Mutating a nanobody against a Planctomycetota ATPase

A phenylalanine juts from a helix of the target, an ATPase from Planctomycetota, with arginines, a strand and a second helix nearby. All structures and outcomes here are computed, with each effect judged by comparing predicted interfaces, and nothing is measured.

Target: MSYYVVADEDTVLGFRYAGVGGEVVEGSEQAREVFQRVCDSGKYDIVILTEVVANSIRDAVNRVRFEVQEPIVVEVPDASGPTPGRADLLKLIREAVGLRL

Starting nanobody: QVQLQESGGGLVQTGGSLRLSCKASGRTDGILPIAWSRQAPGKQREFVASIMWSNGDTYYSGSVKGRFTVSRDNAKETVYLQMNDLKPEDSAVYYCAADISVPKLFSSNGLIYWGRGTQVTVSS

The two are predicted to dock like this:
């Protein structure tokens, strides 16, 4: 499974400690551009967004969720400050996706 | 587990209206959005509209914006799609879908439950 995070700086950093690469975005314009590029690349099985980022580009997320259905898009709660438990959250995500596979 | 049942499809003339219903039953406390998609013969599935279960925010595809309205009745656990000014190109099987988080901390494409669909046919 290959993962990519598109989120705020704190969230990207937290997932990076758990071994997941990602890209920091600010605002809906950058979020849309990065999300579309990441999805179109075909490199990742799972793309992780914070709820704030996903809501700012809900039309693009809806297309992937309910039309294209690839990659798998996972929305996680927004983080503030250090985020212990990103490895635990990643484990839960992997288990949920693994049950599908 | 969640079950979704669409109803309200049928035959209608161009310019007419229909209201589709999507009744959710079973374990509904994990639903994040409910969406409508449609698929015409020989075409790819198309997103139509969605509504967030928690706050009622709605989203529409460009092809239906201004003509279709999605709404919900949480007491009845039902989402509606009001379709006005129908055109022959709106003919399709309409599906509702629910994004169910397991665990409840996130949502994903792998946890989407689809209904069986209801046929909408718009005649010229």
């Amino acid at each position: 499974m290959s993962y990519y995070v598109v989120a705020d700086e704190d969230t990207v950093l937290g997932f990076r400690y758990a071994g997941v690469g990602g890209e920091v975005v600010e605002g809906s314009e950058q979020a849309r551009e990065v999300f579309q590029r990441v999805c179109d690349s075909g490199k990742y099985d799972i793309v992780i967004l914070t709820e704030v980022v996903a809501n700012s580009i809900r039309d693009a997320v809806n297309r992937v969720r309910f039309e294209v259905q690839e990659p798998i898009v996972v929305e996680v709660p927004d983080a503030s400050g250090p985020t212990p438990g990103r490895a635990d959250l990643l484990k839960l995500i992997r288990e949920a996706v693994g049950l599908r596979l | 587990q969640v079950q979704l049942q669409e109803s309200g499809g049928g035959l209608v003339q161009t310019g007419g209206s229909l209201r589709l219903s999507c009744k959710a039953s079973g374990r509904t406390d994990g639903i994040l959005p409910i969406a409508w998609s449609r698929q015409a013969p020989g075409k790819q599935r198309e997103f139509v509209a969605s509504i967030m279960w928690s706050n009622g925010d709605t989203y529409y595809s460009g092809s239906v914006k201004g003509r279709f309205t999605v709404s919900r009745d949480n007491a009845k656990e039902t989402v509606y799609l009001q379709m006005n000014d129908l055109k022959p190109e709106d003919s399709a099987v309409y599906y509702c879908a629910a994004d169910i988080s397991v665990p409840k901390l996130f949502s994903s494409n792998g946890l989407i439950y689809w209904g069986r669909g209801t046929q909408v046919t718009v005649s010229s």

Numbering runs sequentially along each chain, without an antibody scheme. That phenylalanine, target F66, initially sits against binder A35, F47, A97, I112 and W114, while CDR3 pairs backbones with target E75. Each variant mutates the parent, the best binder so far.

L111I alters a CDR3 leucine with no lasting target contact. The variant's predicted grip tightens. I111 packs on target L99 and R100, and the pose shifts: binder L105 reaches target L92, and binder S107 hydrogen-bonds to target E51. The branched side chain may help by reseating the loop. This becomes the parent.

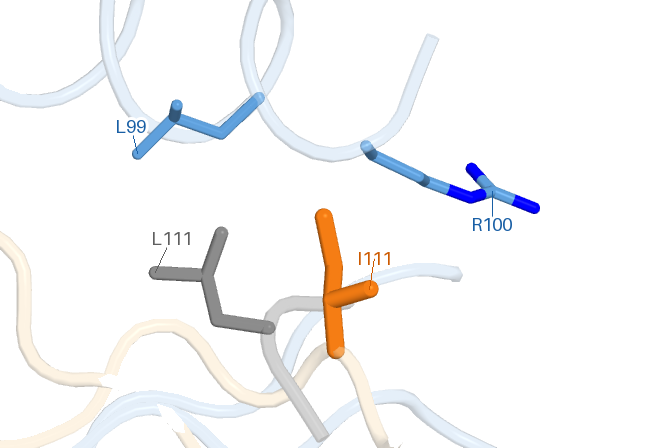
L111I beside target L99 and R100, with the old side chain gray, the new one orange and target residues blue. These views use one predicted model apiece and draw its polar contacts as dashes; a bond that most other predictions lack is treated as absent in the text.

S50Q and L105K replace a CDR2 serine grazing target N62 and a CDR3 leucine resting on target L92. Predicted binding holds steady. Q50 hydrogen-bonds to N62 and packs on target F66, and binder I111 reaches target V97, but K105 loses its contact. Gains and loss may cancel, and the parent stays.

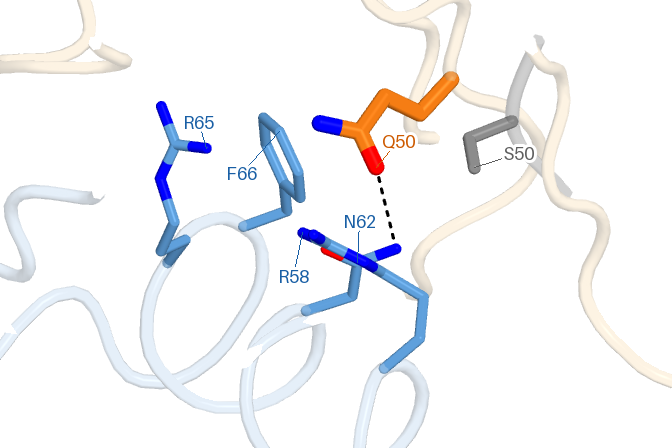
S50Q with target R58, N62, R65 and F66.

The next change is V102L, at a CDR3 valine touching target L99. The modelled hold is neither tighter nor looser. L102 packs on target A96 instead, apparently trading one hydrophobic contact for another, and is not kept.

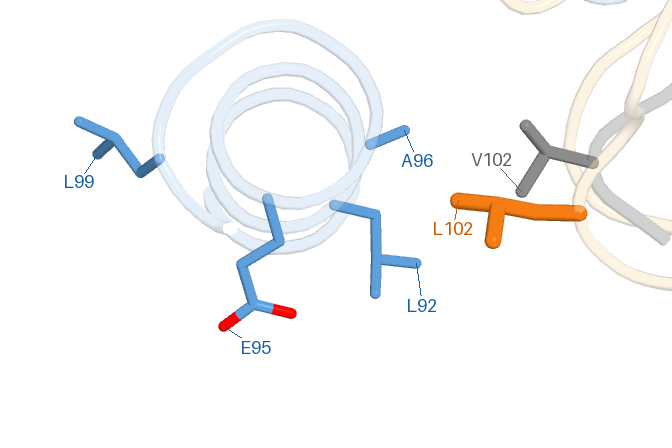
V102L with target L92, E95, A96 and L99.

F106L and S108L both fall in CDR3. F106 packs on target V74, V76 and L92, while S108 hydrogen-bonds to target R65 and pairs backbones with target E75. According to the prediction, the binder becomes far worse at holding the target. No reliable pose emerges. A smaller hydrophobic anchor or the lost hydroxyl could each be responsible.

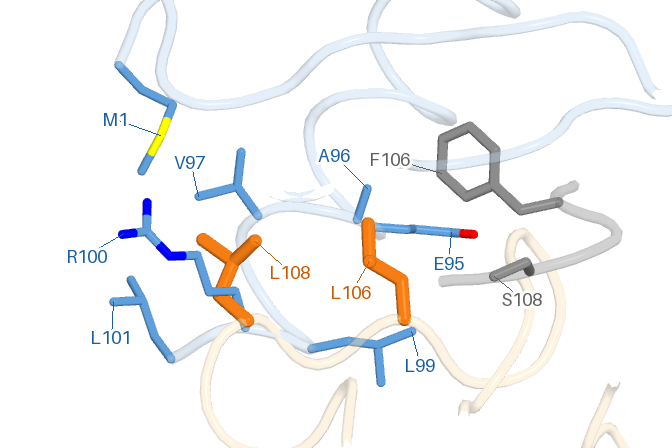
F106L and S108L laid onto the parent's pose, with target A96, V97, L99 and R100.

A35M and Y59E alter a CDR1 alanine against target F66 and a CDR2 tyrosine against target R58. The predicted grip loosens sharply, and the model cannot place the binder with confidence. Methionine may crowd F66, and glutamate lacks the ring that lies on R58, but the two effects are not separated.

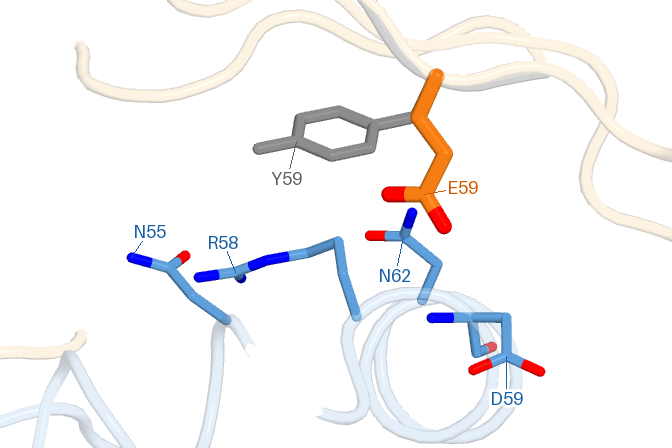
Y59E laid onto the parent's pose, with target N55, R58, D59 and N62.

S108R and N109D replace the serine bonded to target R65 and E75 and an asparagine skimming target strand residues I72 to V74. Predicted binding deteriorates greatly, leaving no dependable pose. Arginine would bring bulk and like charge toward R65, and aspartate a charge toward hydrophobic side chains. Either might be costly.

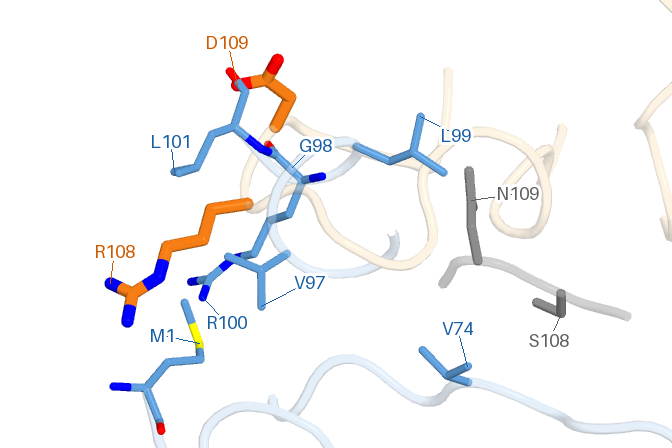
S108R and N109D laid onto the parent's pose, with target V74, V97, L99 and R100.

G110P changes a CDR3 glycine that only brushes the same strand. The modelled hold is looser. P110 packs on target I72, but the pose moves. Binder P33 gains target R65 and F66 and binder L105 gains V74, while binder F106 leaves target L92 and S107 leaves target E51. The loop probably needs glycine's flexibility or small size here, so the parent stays.

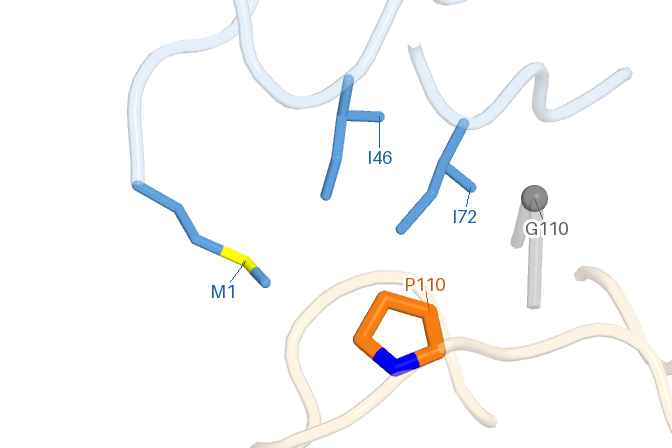
G110P with target M1, I46 and I72, the old binder laid onto the new pose.

S108T adds a methyl group to the serine that engages target R65 and E75. The prediction makes the binder much worse at holding on, with no trustworthy pose. Since threonine keeps the hydroxyl, the likely problem is its branching in a tight space.

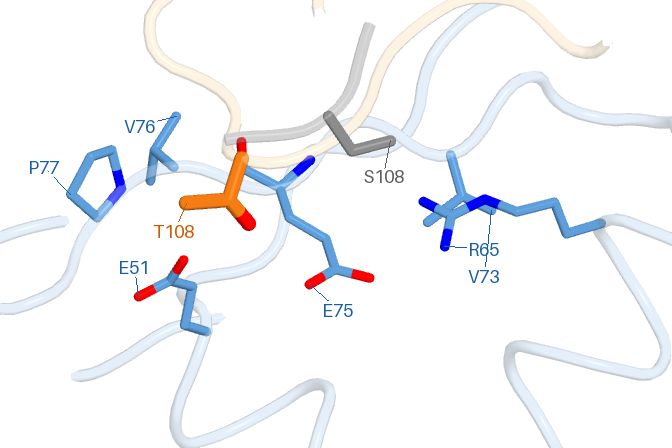
S108T laid onto the parent's pose, with target E51, R65, V73 and E75.

P33Y and F106Y replace a CDR1 proline just reaching target F66 and the phenylalanine on target V74, V76 and L92. The predicted grip slackens severely, and no convincing pose remains. Position 33 may not accommodate a ring this large, or a hydroxyl at 106 may suit its oily surroundings poorly.

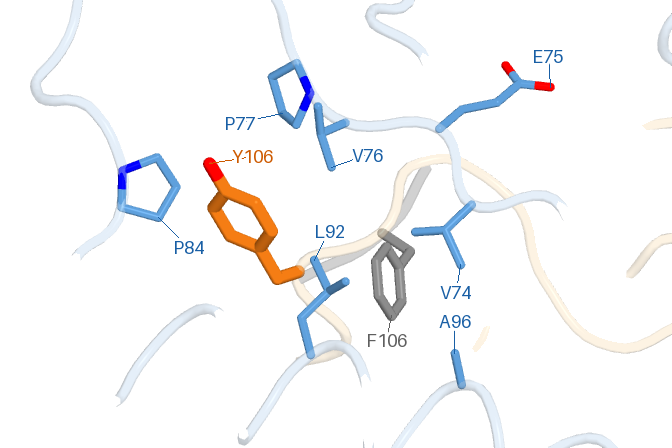
F106Y with target V74, V76, L92 and A96.

K104E and G110L alter a CDR3 lysine without a stable contact and the glycine beside target I72 to V74. Predicted binding falls far below the parent's, and the placement is uncertain. Leucine may not fit where glycine sits, though the charge reversal could also contribute.

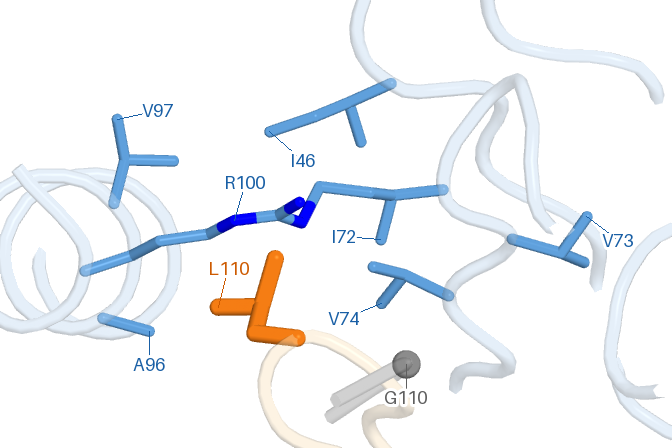
G110L with target I72, V73, V74 and V97.

Y59D comes next, on its own, at the tyrosine lying on target R58. The computed hold is far looser, with no settled pose. An acid might seem a natural partner for arginine, but both variants with one here fare badly. Packing by the ring probably matters more, and the target's own D59 is close enough that repulsion is possible.

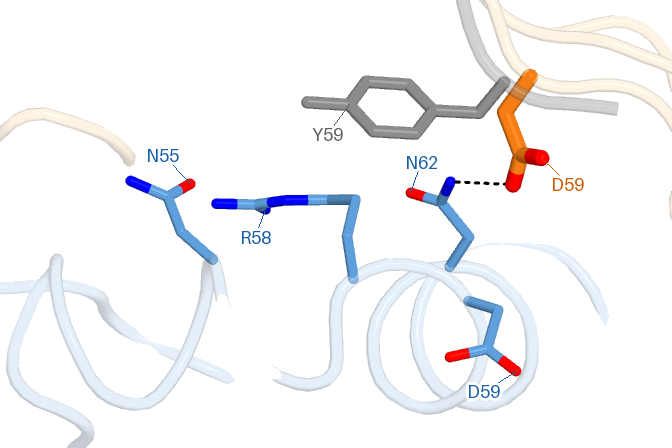
Y59D with target N55, R58, D59 and N62.

G110E puts a charged side chain on the glycine skirting target I72 to V74. According to the prediction, the binder holds far less well, and no pose is credible. Proline, leucine and glutamate differ widely, so their shared setback suggests that this position tolerates little besides glycine.

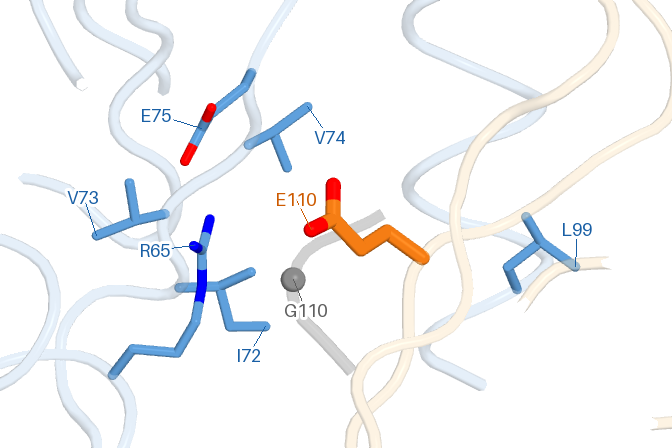
G110E laid onto the parent's pose, with target R65, I72, V73 and V74.

L32Y and P33E change adjacent CDR1 residues, a leucine with no persistent contact and the proline grazing target F66. The predicted grip tightens greatly. Y32 packs on target E51 and E75 and hydrogen-bonds to R58 and E75. E33 forms a salt bridge with target R58, hydrogen-bonds to N62 and packs on F66. Binder F47 lets go of target E67, W114 leaves target Q69, and binder D99 now lies near the like charge of target E75. The new polar network seems to outweigh these costs, though neither mutation can be credited alone. This becomes the parent.

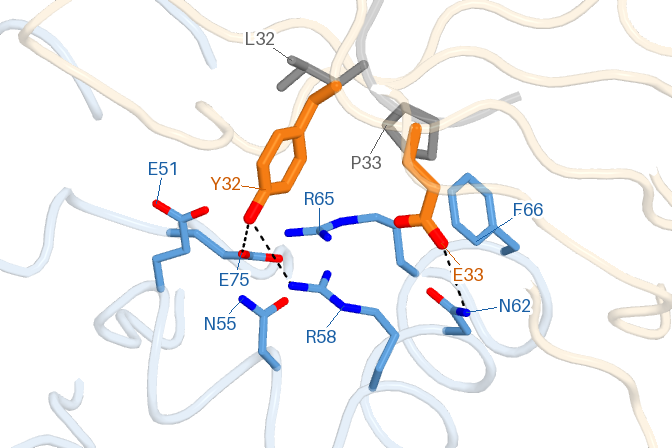
L32Y and P33E with target E51, R58, N62, F66 and E75.

L105I and G110P alter the leucine on target L92 and the glycine beside the strand. Predicted binding deteriorates sharply. The pose shifts, I105 moves to target V74, and P110 finds no lasting partner. Binder W114 regains target Q69, but F106 loses target V74 and L89. Given its earlier effect alone, proline is the likelier cause.

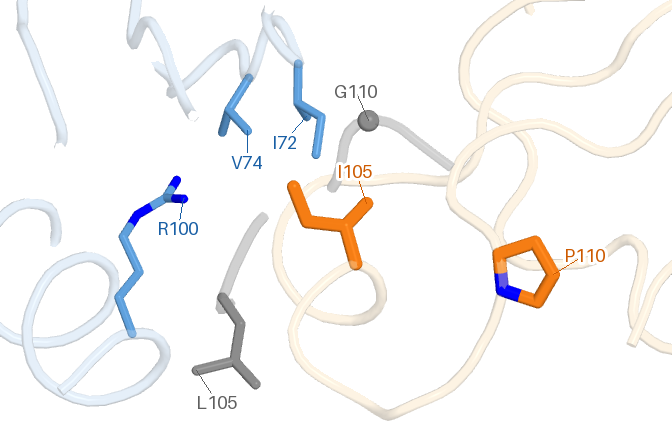
L105I and G110P with target I72, V74 and R100, the old binder laid onto the new pose.

S108A removes the hydroxyl from the serine bonded to target R65 and E75. The modelled hold is looser. A108 keeps the backbone pairing with E75 but loses the packing there and the bond to R65, which small gains by binder F47 and L105 do not offset. Serine seems to combine the small size and hydrogen bonding this spot needs, and it stays.

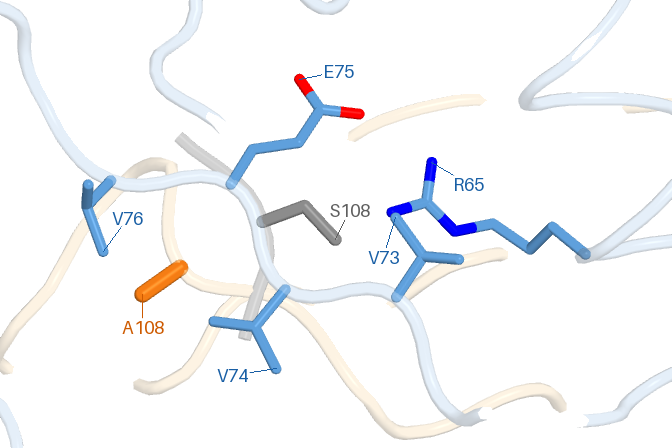
S108A with target R65, V73, V74 and E75.

V102L and L105I replace a valine now free of regular contact and the leucine on target L92. The prediction leaves the binder no better or worse at holding the target. L102 also lacks a partner and I105 still packs on L92, so the interface seems indifferent to these swaps. The parent stays.

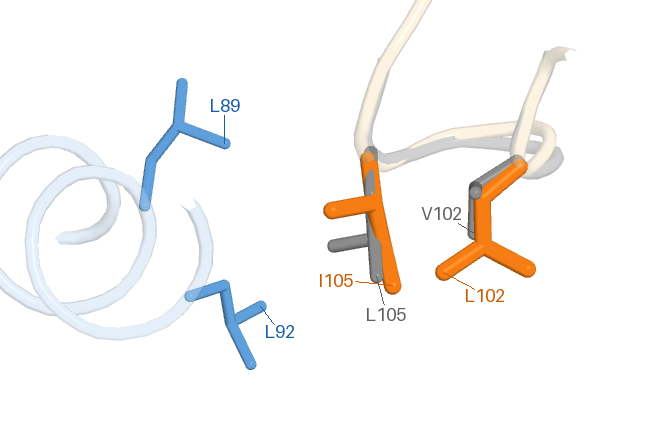
V102L and L105I with target L89 and L92.

The best design carries L32Y, P33E and L111I. It is predicted to bind far better than the start, with moderate confidence in the interface.

Final nanobody: QVQLQESGGGLVQTGGSLRLSCKASGRTDGIYEIAWSRQAPGKQREFVASIMWSNGDTYYSGSVKGRFTVSRDNAKETVYLQMNDLKPEDSAVYYCAADISVPKLFSSNGIIYWGRGTQVTVSS

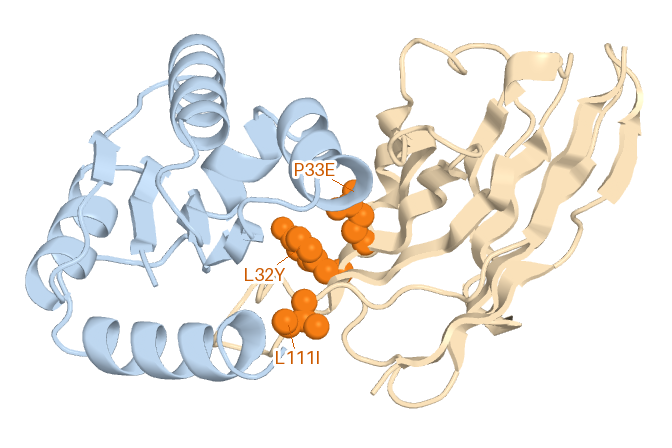
The final complex, target pale blue and binder pale orange, with side chains that differ from the start as orange spheres.

The predictions favor enclosing target F66 with small and hydrophobic binder residues, namely A35, F47, A97, I112 and W114. They favor meeting target E51, R58, N62 and E75 with a tyrosine and glutamate pair at binder 32 and 33, while binder Y59 lies on R58 and D99 forms a salt bridge with target R65. Binder S107 and S108 pair backbones with target E75, and 108 does best as serine.

The hydrophobic target surface of V74, L89, L92, I93, A96 and V97 suits binder F106, I111, and leucine or isoleucine at 105, although F106 is only ever mutated in company. The computed results argue against an acid at binder 59, bulk, branching or loss of the hydroxyl at 108, and replacing the glycine at 110.